# Design review: an antibody Fv against a Burkholderiaceae metal ABC transporter ATPase

The starting design was an antibody Fv that sat across several strands of its target, using mainly CDR-H3 of VH and the region around CDR-L2 of VL. The target was a metal ABC transporter ATPase from Burkholderiaceae, and the sequence shown may be one domain of it. All structures and binding effects described here, however plausible, were computed rather than measured.

Target: MGIDMQIVYLGFAGSAQIESEAAAQLVRLERFGRAISGCHLAIEVIHARASKDLPEARRAVPDTALNRTVFDARLDLVLRSGELVPLEHRQGPDPDDVIRAAFDAAERLLQQGVTRN

Starting design: VH: QITLKESGPTLVKPTQTLTLTCTFSGFSLSIRGAGVSWIRQPPGKALEWLASIFYNDGTYNNPSLKSRLTVTKDTSKNQVVLTMTNMDPVDTATYYCARTYYSSSYLVGGAVWGQGTLVTVSS VL: DIQMTQSPSSLSTSVGDRVTITCRASQGFSNLPAWYQQKPGKAPKLLIYAAYFLKSGVASRFSGSGSGTDFTFTISSLQPEDVATYFCQQLSSNQYTFGQGTKLEIK

Co-folded model of the target and the binder:
């Protein structure tokens, strides 16, 4: 029973490393193939601004010079019925960690029986 | 397989109240995140959202029609009911119910649609 | 409030051509849009949700792209069965708003 994955990159071109991590995480969900037929993963690069609380005596630092890269992962499960089950966003500086956290949440939801409630 | 079907009168006189029922299968409004929306389309014109109701009894009405609309559900019968008061000939349209998904990042107002029912408002 | 403009309002082109339809908001979208196909006398059919994801069973020649205020729906190679009206849809200021539609015809 195969599980199809669609993956979309927003704000960057993606990478083989990220696709490999997503594929590895998908394996965790295969045991739930009676409940789900697929998942949809969006990964977005967000350039968060540096802190605005600069010391009053310091020259202002341009926002672009202090931007930090943050990844946002959004995961939807596709049930065998065709229903979508959207999960909460996961954010962080390491895309592999963010992807793993999204699949951790998916696995917890499936263990609790999302279709039962 | 998700299906929805609209039922109710096809002809209504001005000032009367329209009551339409959406009967659906393949999902339940007891499922977290589940929602149903009513959407209409006057002949040859754009789609217009009317109202939505969700698993948690959250209801949302189009602000321009808000005082005229009531949406309710009967989860045990897999039904959602739209009531629209004070009908006028400009309300002549095809009325659809549709499966709605809502999340923090997107909305799908109509993932699966009923076939629609034409309601004509005429003397 | 956010206004949505869908363009073009109509389009006539040849089988095999690439088709592009845009949906633009006066301010940035708070949610990612959906795209619908409607054939005469039929209910609309969801093709793409969250700007990018194809609904199950939708042909791969359909795609979505864009960000911010501008989103694009593309048919990579027009087929005869793609003759229809296409709508974008967005949640904005707690209102579900549909674009006015793009009528697509084949020359």
């Amino acid at each position: 029973m195969g599980i199809d994955m669609q993956i979309v990159y927003l704000g960057f071109a993606g990478s083989a490393q990220i696709e490999s991590e997503a594929a590895a995480q998908l394996v965790r969900l295969e045991r739930f193939g009676r409940a789900i037929s697929g998942c949809h993963l969006a990964i977005e690069v967000i350039h968060a601004r540096a802190s605005k609380d600069l010391p009053e005596a310091r020259r202002a630092v341009p926002d672009t010079a202090l931007n930090r890269t943050v990844f946002d992962a959004r995961l939807d499960l596709v049930l065998r019925s065709g229903e979508l089950v959207p999960l909460e966003h996961r954010q962080g500086p390491d895309p592999d960690d963010v992807i793993r956290a999204a699949f951790d949440a998916a696995e917890r939801l499936l263990q609790q029986g999302v279709t039962r409630n | 397989q998700i299906t929805l079907k609209e039922s109710g009168p096809t002809l209504v006189k001005p000032t009367q109240t329209l009551t339409l029922t959406c009967t659906f299968s393949g999902f339940s409004l007891s499922i977290r995140g589940a929602g149903v929306s009513w959407i209409r389309q006057p002949p040859g014109k754009a789609l217009e959202w009317l109202a939505s109701i969700f698993y948690n009894d959250g209801t949302y009405n189009n602000p321009s029609l808000k005082s005229r609309l009531t949406v309710t559900k009967d989860t045990s019968k897999n039904q959602v009911v739209l009531t629209m008061t004070n009908m006028d000939p400009v309300d002549t349209a095809t009325y659809y119910c549709a499966r709605t998904y809502y999340s923090s990042s997107y909305l799908v107002g109509g993932a699966v649609w009923g076939q629609g029912t034409l309601v004509t408002v005429s003397s | 409030d956010i206004q949505m403009t869908q363009s073009p309002s109509s389009l006539s082109t040849s089988v095999g051509d690439r088709v592009t339809i845009t949906c633009r908001a006066s301010q940035g979208f708070s949610n990612l849009p959906a795209w619908y196909q409607q054939k005469p006398g039929k209910a609309p059919k969801l093709l793409i949700y969250a700007a990018y994801f194809l609904k199950s069973g939708v042909a791969s020649r359909f795609s979505g792209s864009g960000s911010g205020t501008d989103f694009t729906f593309t048919i990579s190679s027009l087929q005869p069965e793609d003759v229809a009206t296409y709508f974008c849809q967005q949640l904005s200021s707690n209102q579900y708003t549909f674009g006015q539609g793009t009528k697509l015809e084949i020359k």

Numbering runs sequentially along each chain and follows no antibody scheme. Binder residues are marked VH or VL.

On the VH side, the interface centred on target Glu83, which formed a salt bridge with VH Arg99, hydrogen-bonded to VH Tyr101 and lay against VH Ile2. Target Asp76 took hydrogen bonds from VH Tyr106 and VL Tyr49, and the latter also bonded to target His40. VL Tyr52 and Phe53 covered a patch around target Val8.

## VH p.Gly26Leu

The variant with p.Gly26Leu in CDR-H1 had higher predicted affinity than the starting design. Glycine had only grazed target Ser81, and leucine did the same, so the contacts did not explain the gain. Replacing a flexible glycine may have steadied the loop. The substitution was carried forward as the baseline.

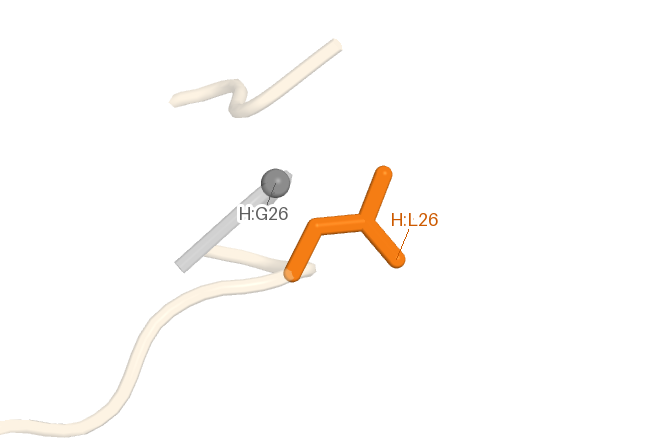
Close-up of VH p.Gly26Leu, with the old side chain gray and the new one orange; target residues are blue in close-ups, though none is near enough to be drawn here. Dashes in these pictures mark polar contacts in a single prediction; the discussion ignores those that don't recur across predictions.

## VL p.Tyr52Arg

The computed binding call for p.Tyr52Arg in CDR-L2 was a large loss. The tyrosine had rested against target Val8 and Leu10, whereas the arginine variant could not be placed reliably on the target. Those aliphatic side chains probably suited an aromatic ring better than a flexible, charged group that is costly to take out of water. The baseline kept its tyrosine.

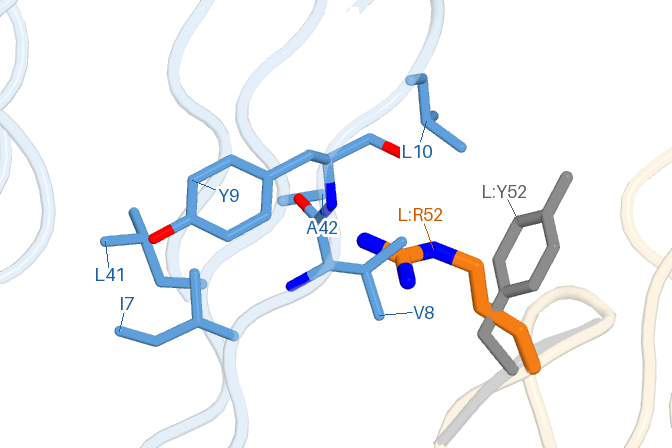
VL p.Tyr52Arg laid onto the baseline's pose, with target Val8, Leu10 and neighbouring residues.

## VL p.Tyr49Met

With p.Tyr49Met present in the VL framework, the binder's hold was predicted to loosen sharply. The tyrosine had hydrogen-bonded to target His40 and Asp76 while leaning on His40 and Leu84. With methionine, no dependable binding arrangement emerged. Methionine retains hydrophobic bulk but has neither the ring nor the hydroxyl, so this variant alone could not show which was missed. It was set aside.

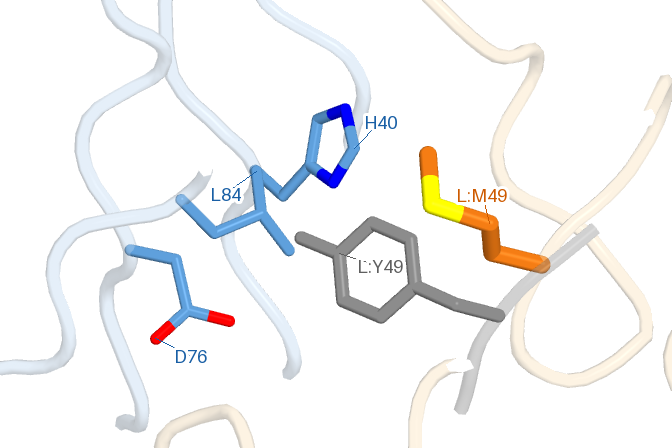
VL p.Tyr49Met beside target His40, Asp76 and Leu84.

## VH p.Arg99Tyr

For p.Arg99Tyr in CDR-H3, the predicted consequence was much worse binding than the baseline's. Arginine had formed the salt bridge with target Glu83, and the tyrosine variant's position on the target was uncertain. Tyrosine can donate a hydrogen bond to a carboxylate but cannot balance its charge, which probably accounted for the loss. Arginine stayed.

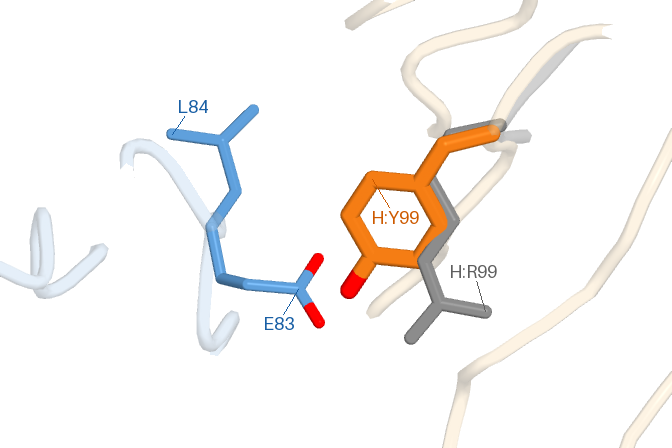
VH p.Arg99Tyr overlaid on the baseline's pose, with target Glu83 and Leu84.

## VH p.Tyr106Phe

Carrying p.Tyr106Phe in CDR-H3, the binder was expected to attach less firmly. Tyrosine had both touched target Asp76 and hydrogen-bonded to it. Phenylalanine lay against target Ala42, Arg74 and Asp76, but the hydrogen bond was gone and the binder had shifted. The wider contact apparently did not make up for the hydroxyl, which may have helped fix the binder's orientation. The baseline was unchanged.

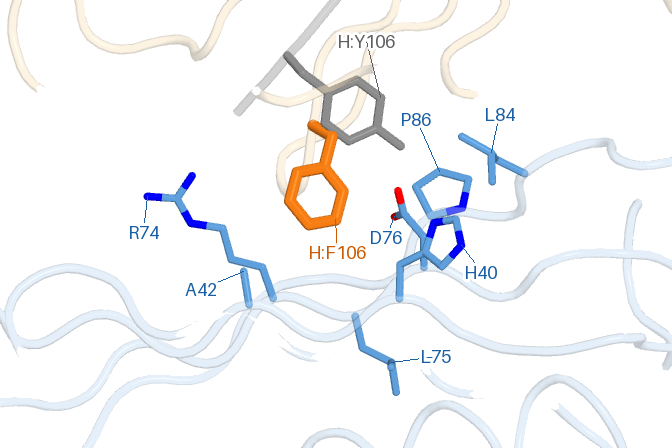
VH p.Tyr106Phe among target residues including Ala42, Arg74, Asp76 and Leu84.

## VH p.Ile31Gln

The binder was altered by p.Ile31Gln in CDR-H1, and its modelled grip loosened. Isoleucine had brushed target Glu83 and Thr115, while glutamine made similarly faint contact with Thr115 and Asn117. Such marginal contacts offered little explanation, although a compact hydrophobic side chain may have fitted this edge better than a flexible amide. Isoleucine was retained.

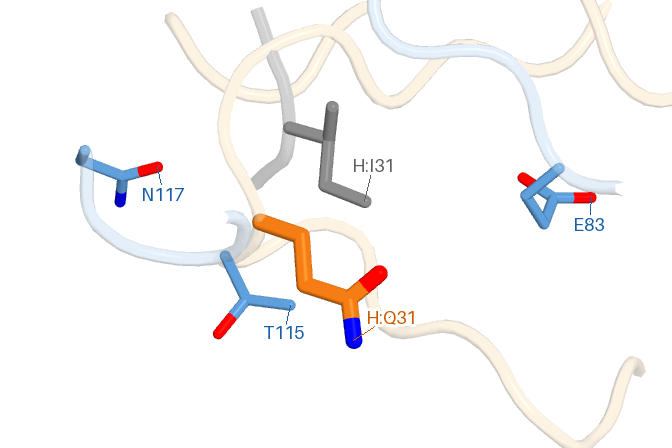
VH p.Ile31Gln near target Glu83, Thr115 and Asn117.

## VH p.Tyr101Trp

The variant with p.Tyr101Trp in CDR-H3 roughly matched the baseline in predicted affinity. Tyrosine had lain against target Glu83 and Leu84, hydrogen-bonding to the former and to the backbone of the latter. Tryptophan kept the packing without those bonds. Either its larger ring compensated, or the bonds had contributed little beyond what water would supply. The substitution was not carried forward.

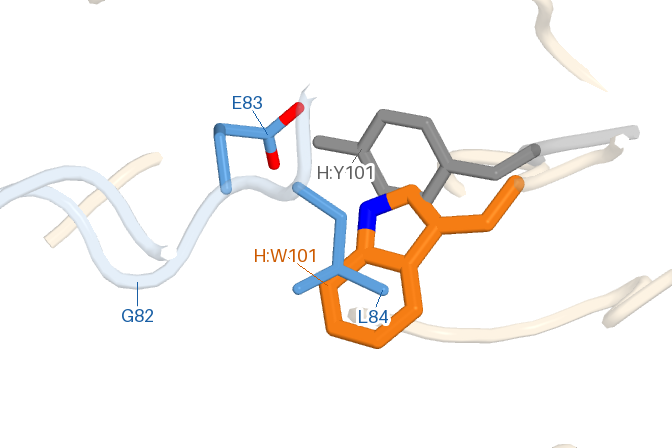
VH p.Tyr101Trp with target Gly82, Glu83 and Leu84.

## VL p.Tyr49Phe

The binding prediction for the framework substitution p.Tyr49Phe was a large loss. In place of tyrosine's hydrogen bonds to target His40 and Asp76 and its contact with Leu84, there was no trustworthy complex to inspect. Phenylalanine removes only the hydroxyl, yet it fell far behind the baseline, as methionine had. Together the variants suggested that the hydroxyl's bonds were central here and that hydrophobic bulk was insufficient. Tyrosine remained in the baseline.

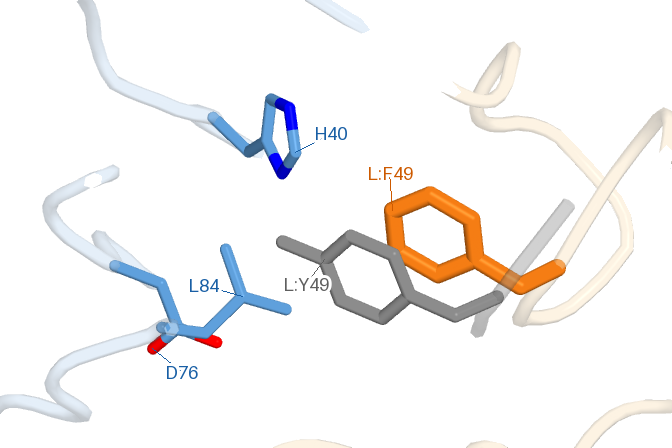
VL p.Tyr49Phe beside target His40, Asp76 and Leu84.

## VL p.Phe53Tyr

Once p.Phe53Tyr was present in CDR-L2, the computed hold on the target loosened greatly. Phenylalanine had nestled among target Gln6, Val8, His40, Leu41 and Ala42, but the tyrosine variant found no convincing placement. The added hydroxyl may have crowded a snug site or been buried without a hydrogen-bond partner. Phenylalanine was kept.

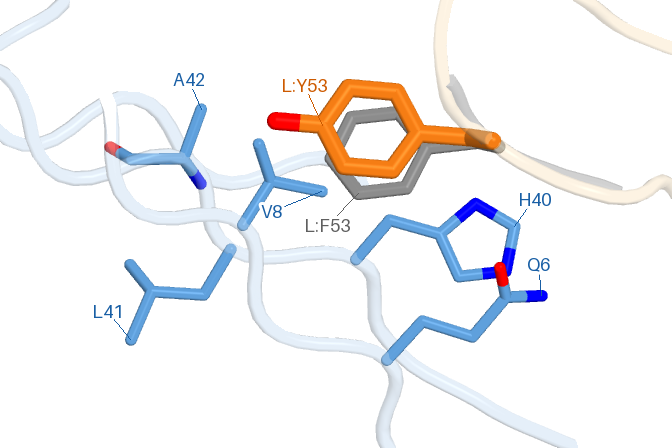
VL p.Phe53Tyr laid onto the baseline's pose, with target Gln6, Val8, His40, Leu41 and Ala42.

## VH p.Leu26Ile

For p.Leu26Ile in CDR-H1, the predicted consequence was far better binding than the baseline's. Leucine had skimmed target Ser81, while isoleucine made no lasting contact with the target. Elsewhere, VH Ile2 gained a contact with target Gly82.

The benefit was therefore probably indirect. Both aliphatic residues may have supported the loop better than glycine, with the β-branched isoleucine better at positioning it and the nearby VH N-terminus. This variant became the baseline.

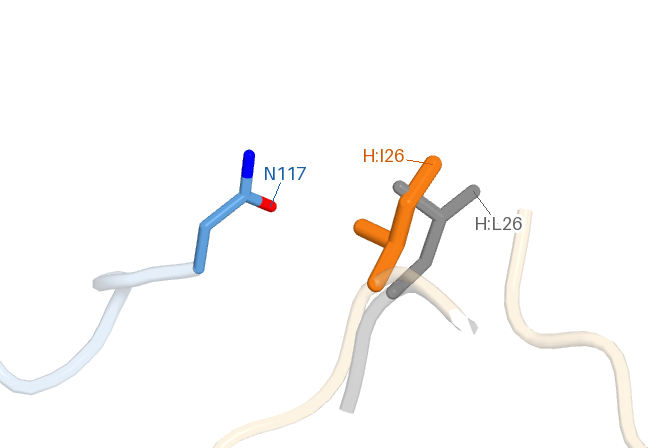
VH p.Leu26Ile with target Asn117.

## VH p.Arg99Asn

Carrying p.Arg99Asn in CDR-H3, the binder was predicted to attach much less firmly. The substitution removed the arginine that had paired with target Glu83, and the resulting complex was too uncertain to interpret. Asparagine is polar, but short and neutral. Since neither it nor the bulky tyrosine could stand in, the position probably needed positive charge with enough reach. The baseline stood.

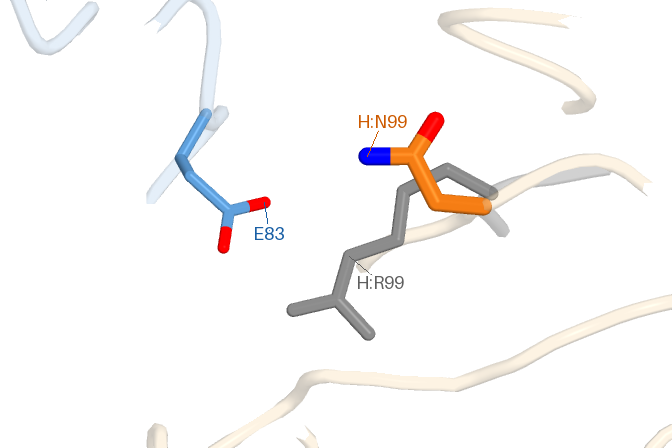
VH p.Arg99Asn overlaid on the baseline's pose, with target Glu83.

## VL p.Leu54Arg

The binder was altered by p.Leu54Arg in CDR-L2, and its predicted grip stayed about as it was. Both residues hydrogen-bonded to target Gln6 through their own backbone, which probably explained why such different side chains were tolerated. The contact between VH Ile2 and target Gly82 disappeared at no evident cost, suggesting that it had not been the main source of the gain from VH Ile26. The baseline kept leucine.

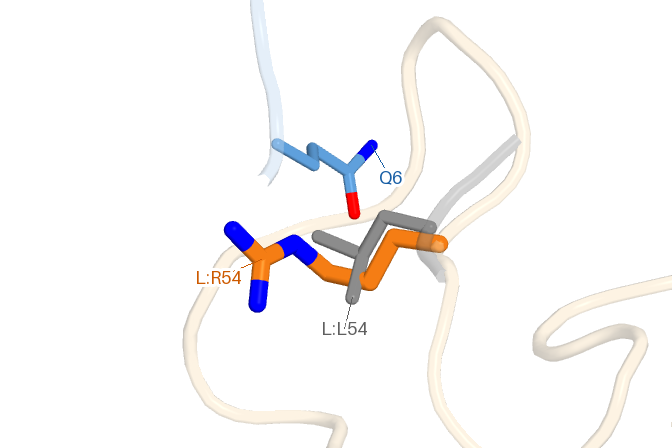
VL p.Leu54Arg next to target Gln6.

## VL p.Phe29Ile

The variant with p.Phe29Ile in CDR-L1 had far lower predicted affinity than the baseline. Phenylalanine had made no persistent contact with the target, yet with isoleucine the binder could not be positioned with any assurance. The interface contacts did not explain this. The ring may have filled space within VL and so supported the binding loops. The substitution was dropped.

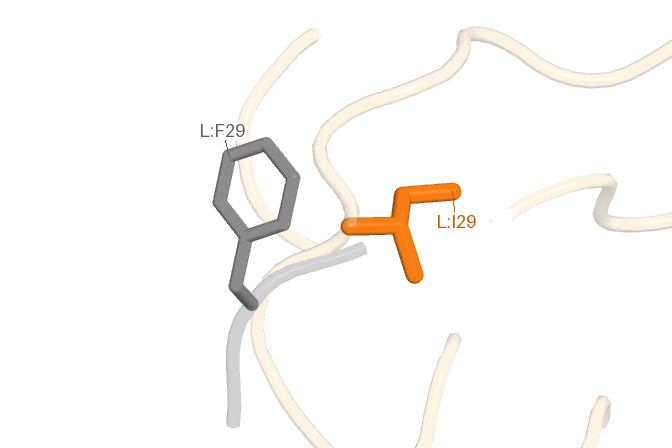
VL p.Phe29Ile laid onto the baseline's pose, with no target residue near enough to be drawn.

## VH p.Ala111Tyr

The computed binding call for p.Ala111Tyr in CDR-H3 was a gain. Alanine had not consistently reached the target, whereas tyrosine settled against target Leu84. VH Tyr101 also gained contact with target Pro86, while VH Phe27 lost its contact with target Glu83. The larger ring probably helped by covering more of the hydrophobic leucine, already flanked by VH Tyr101 and VL Tyr49. The substitution was carried forward.

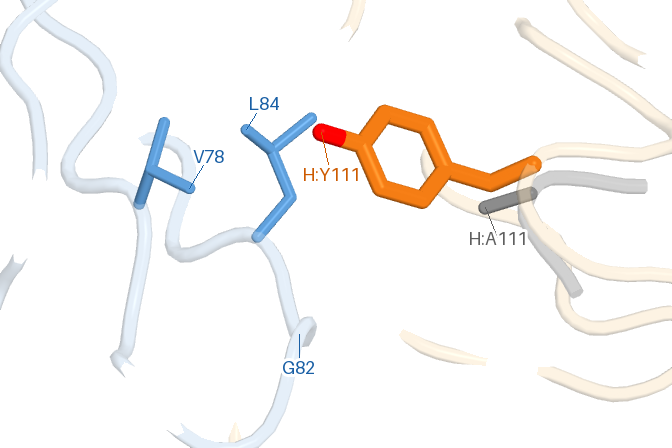
VH p.Ala111Tyr with target Val78, Gly82 and Leu84.

## The design with VH p.Gly26Ile and VH p.Ala111Tyr

The best design overall differed from the start by VH p.Gly26Ile and VH p.Ala111Tyr. It was predicted to bind far better than the starting design, and its interface was modelled with confidence.

Final design: VH: QITLKESGPTLVKPTQTLTLTCTFSIFSLSIRGAGVSWIRQPPGKALEWLASIFYNDGTYNNPSLKSRLTVTKDTSKNQVVLTMTNMDPVDTATYYCARTYYSSSYLVGGYVWGQGTLVTVSS VL: DIQMTQSPSSLSTSVGDRVTITCRASQGFSNLPAWYQQKPGKAPKLLIYAAYFLKSGVASRFSGSGSGTDFTFTISSLQPEDVATYFCQQLSSNQYTFGQGTKLEIK

The original anchors on target Glu83, Asp76, His40 and the Val8 patch persisted. Around them, VH Gln1 hydrogen-bonded to the backbone of target Arg80, and VH Ile2 shared a backbone-to-backbone hydrogen bond with target Ser81. VH Ile31 rested on target Glu83 and Val85, and VH Arg32 formed a salt bridge with target Glu88. These peripheral contacts could not be traced to a single substitution.

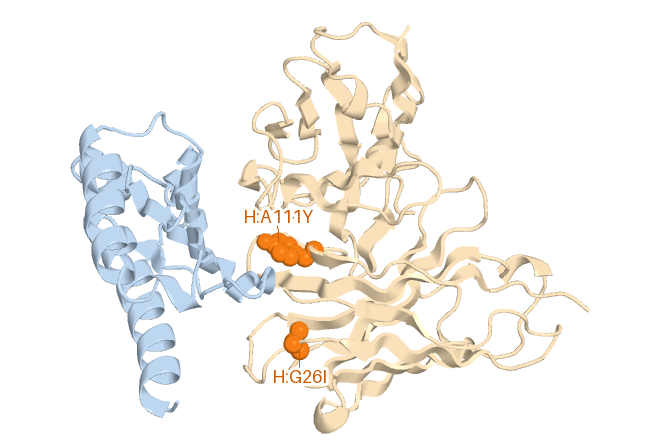
The whole final complex, with the target pale blue, the binder pale orange and the side chains that differ from the start as orange spheres.

## What this target wants from a binder

The predictions favored specific polar partners for the target's acidic strand residues. Target Glu83 was best met by the long, positive side chain of VH Arg99. Target Asp76 called for tyrosine hydroxyls at VH 106 and especially VL 49, which also engaged target His40.

They also favored aromatic cover for the hydrophobic surface: VL Tyr52 over target Val8 and Leu10, an unadorned phenyl ring at VL 53, and VH Tyr111 against target Leu84. VH 101 accepted either tyrosine or tryptophan, and VL 54, which bonded through its backbone, accepted leucine or arginine. At the margins and behind the interface, isoleucine was preferred at VH 26 and 31, and phenylalanine at VL 29.

The changes to avoid, on these predictions, were neutral replacements for VH Arg99, loss of the hydroxyls facing target Asp76, added charge or polarity over the target's Val8 patch, and trading the ring of VL Phe29 for a smaller aliphatic side chain.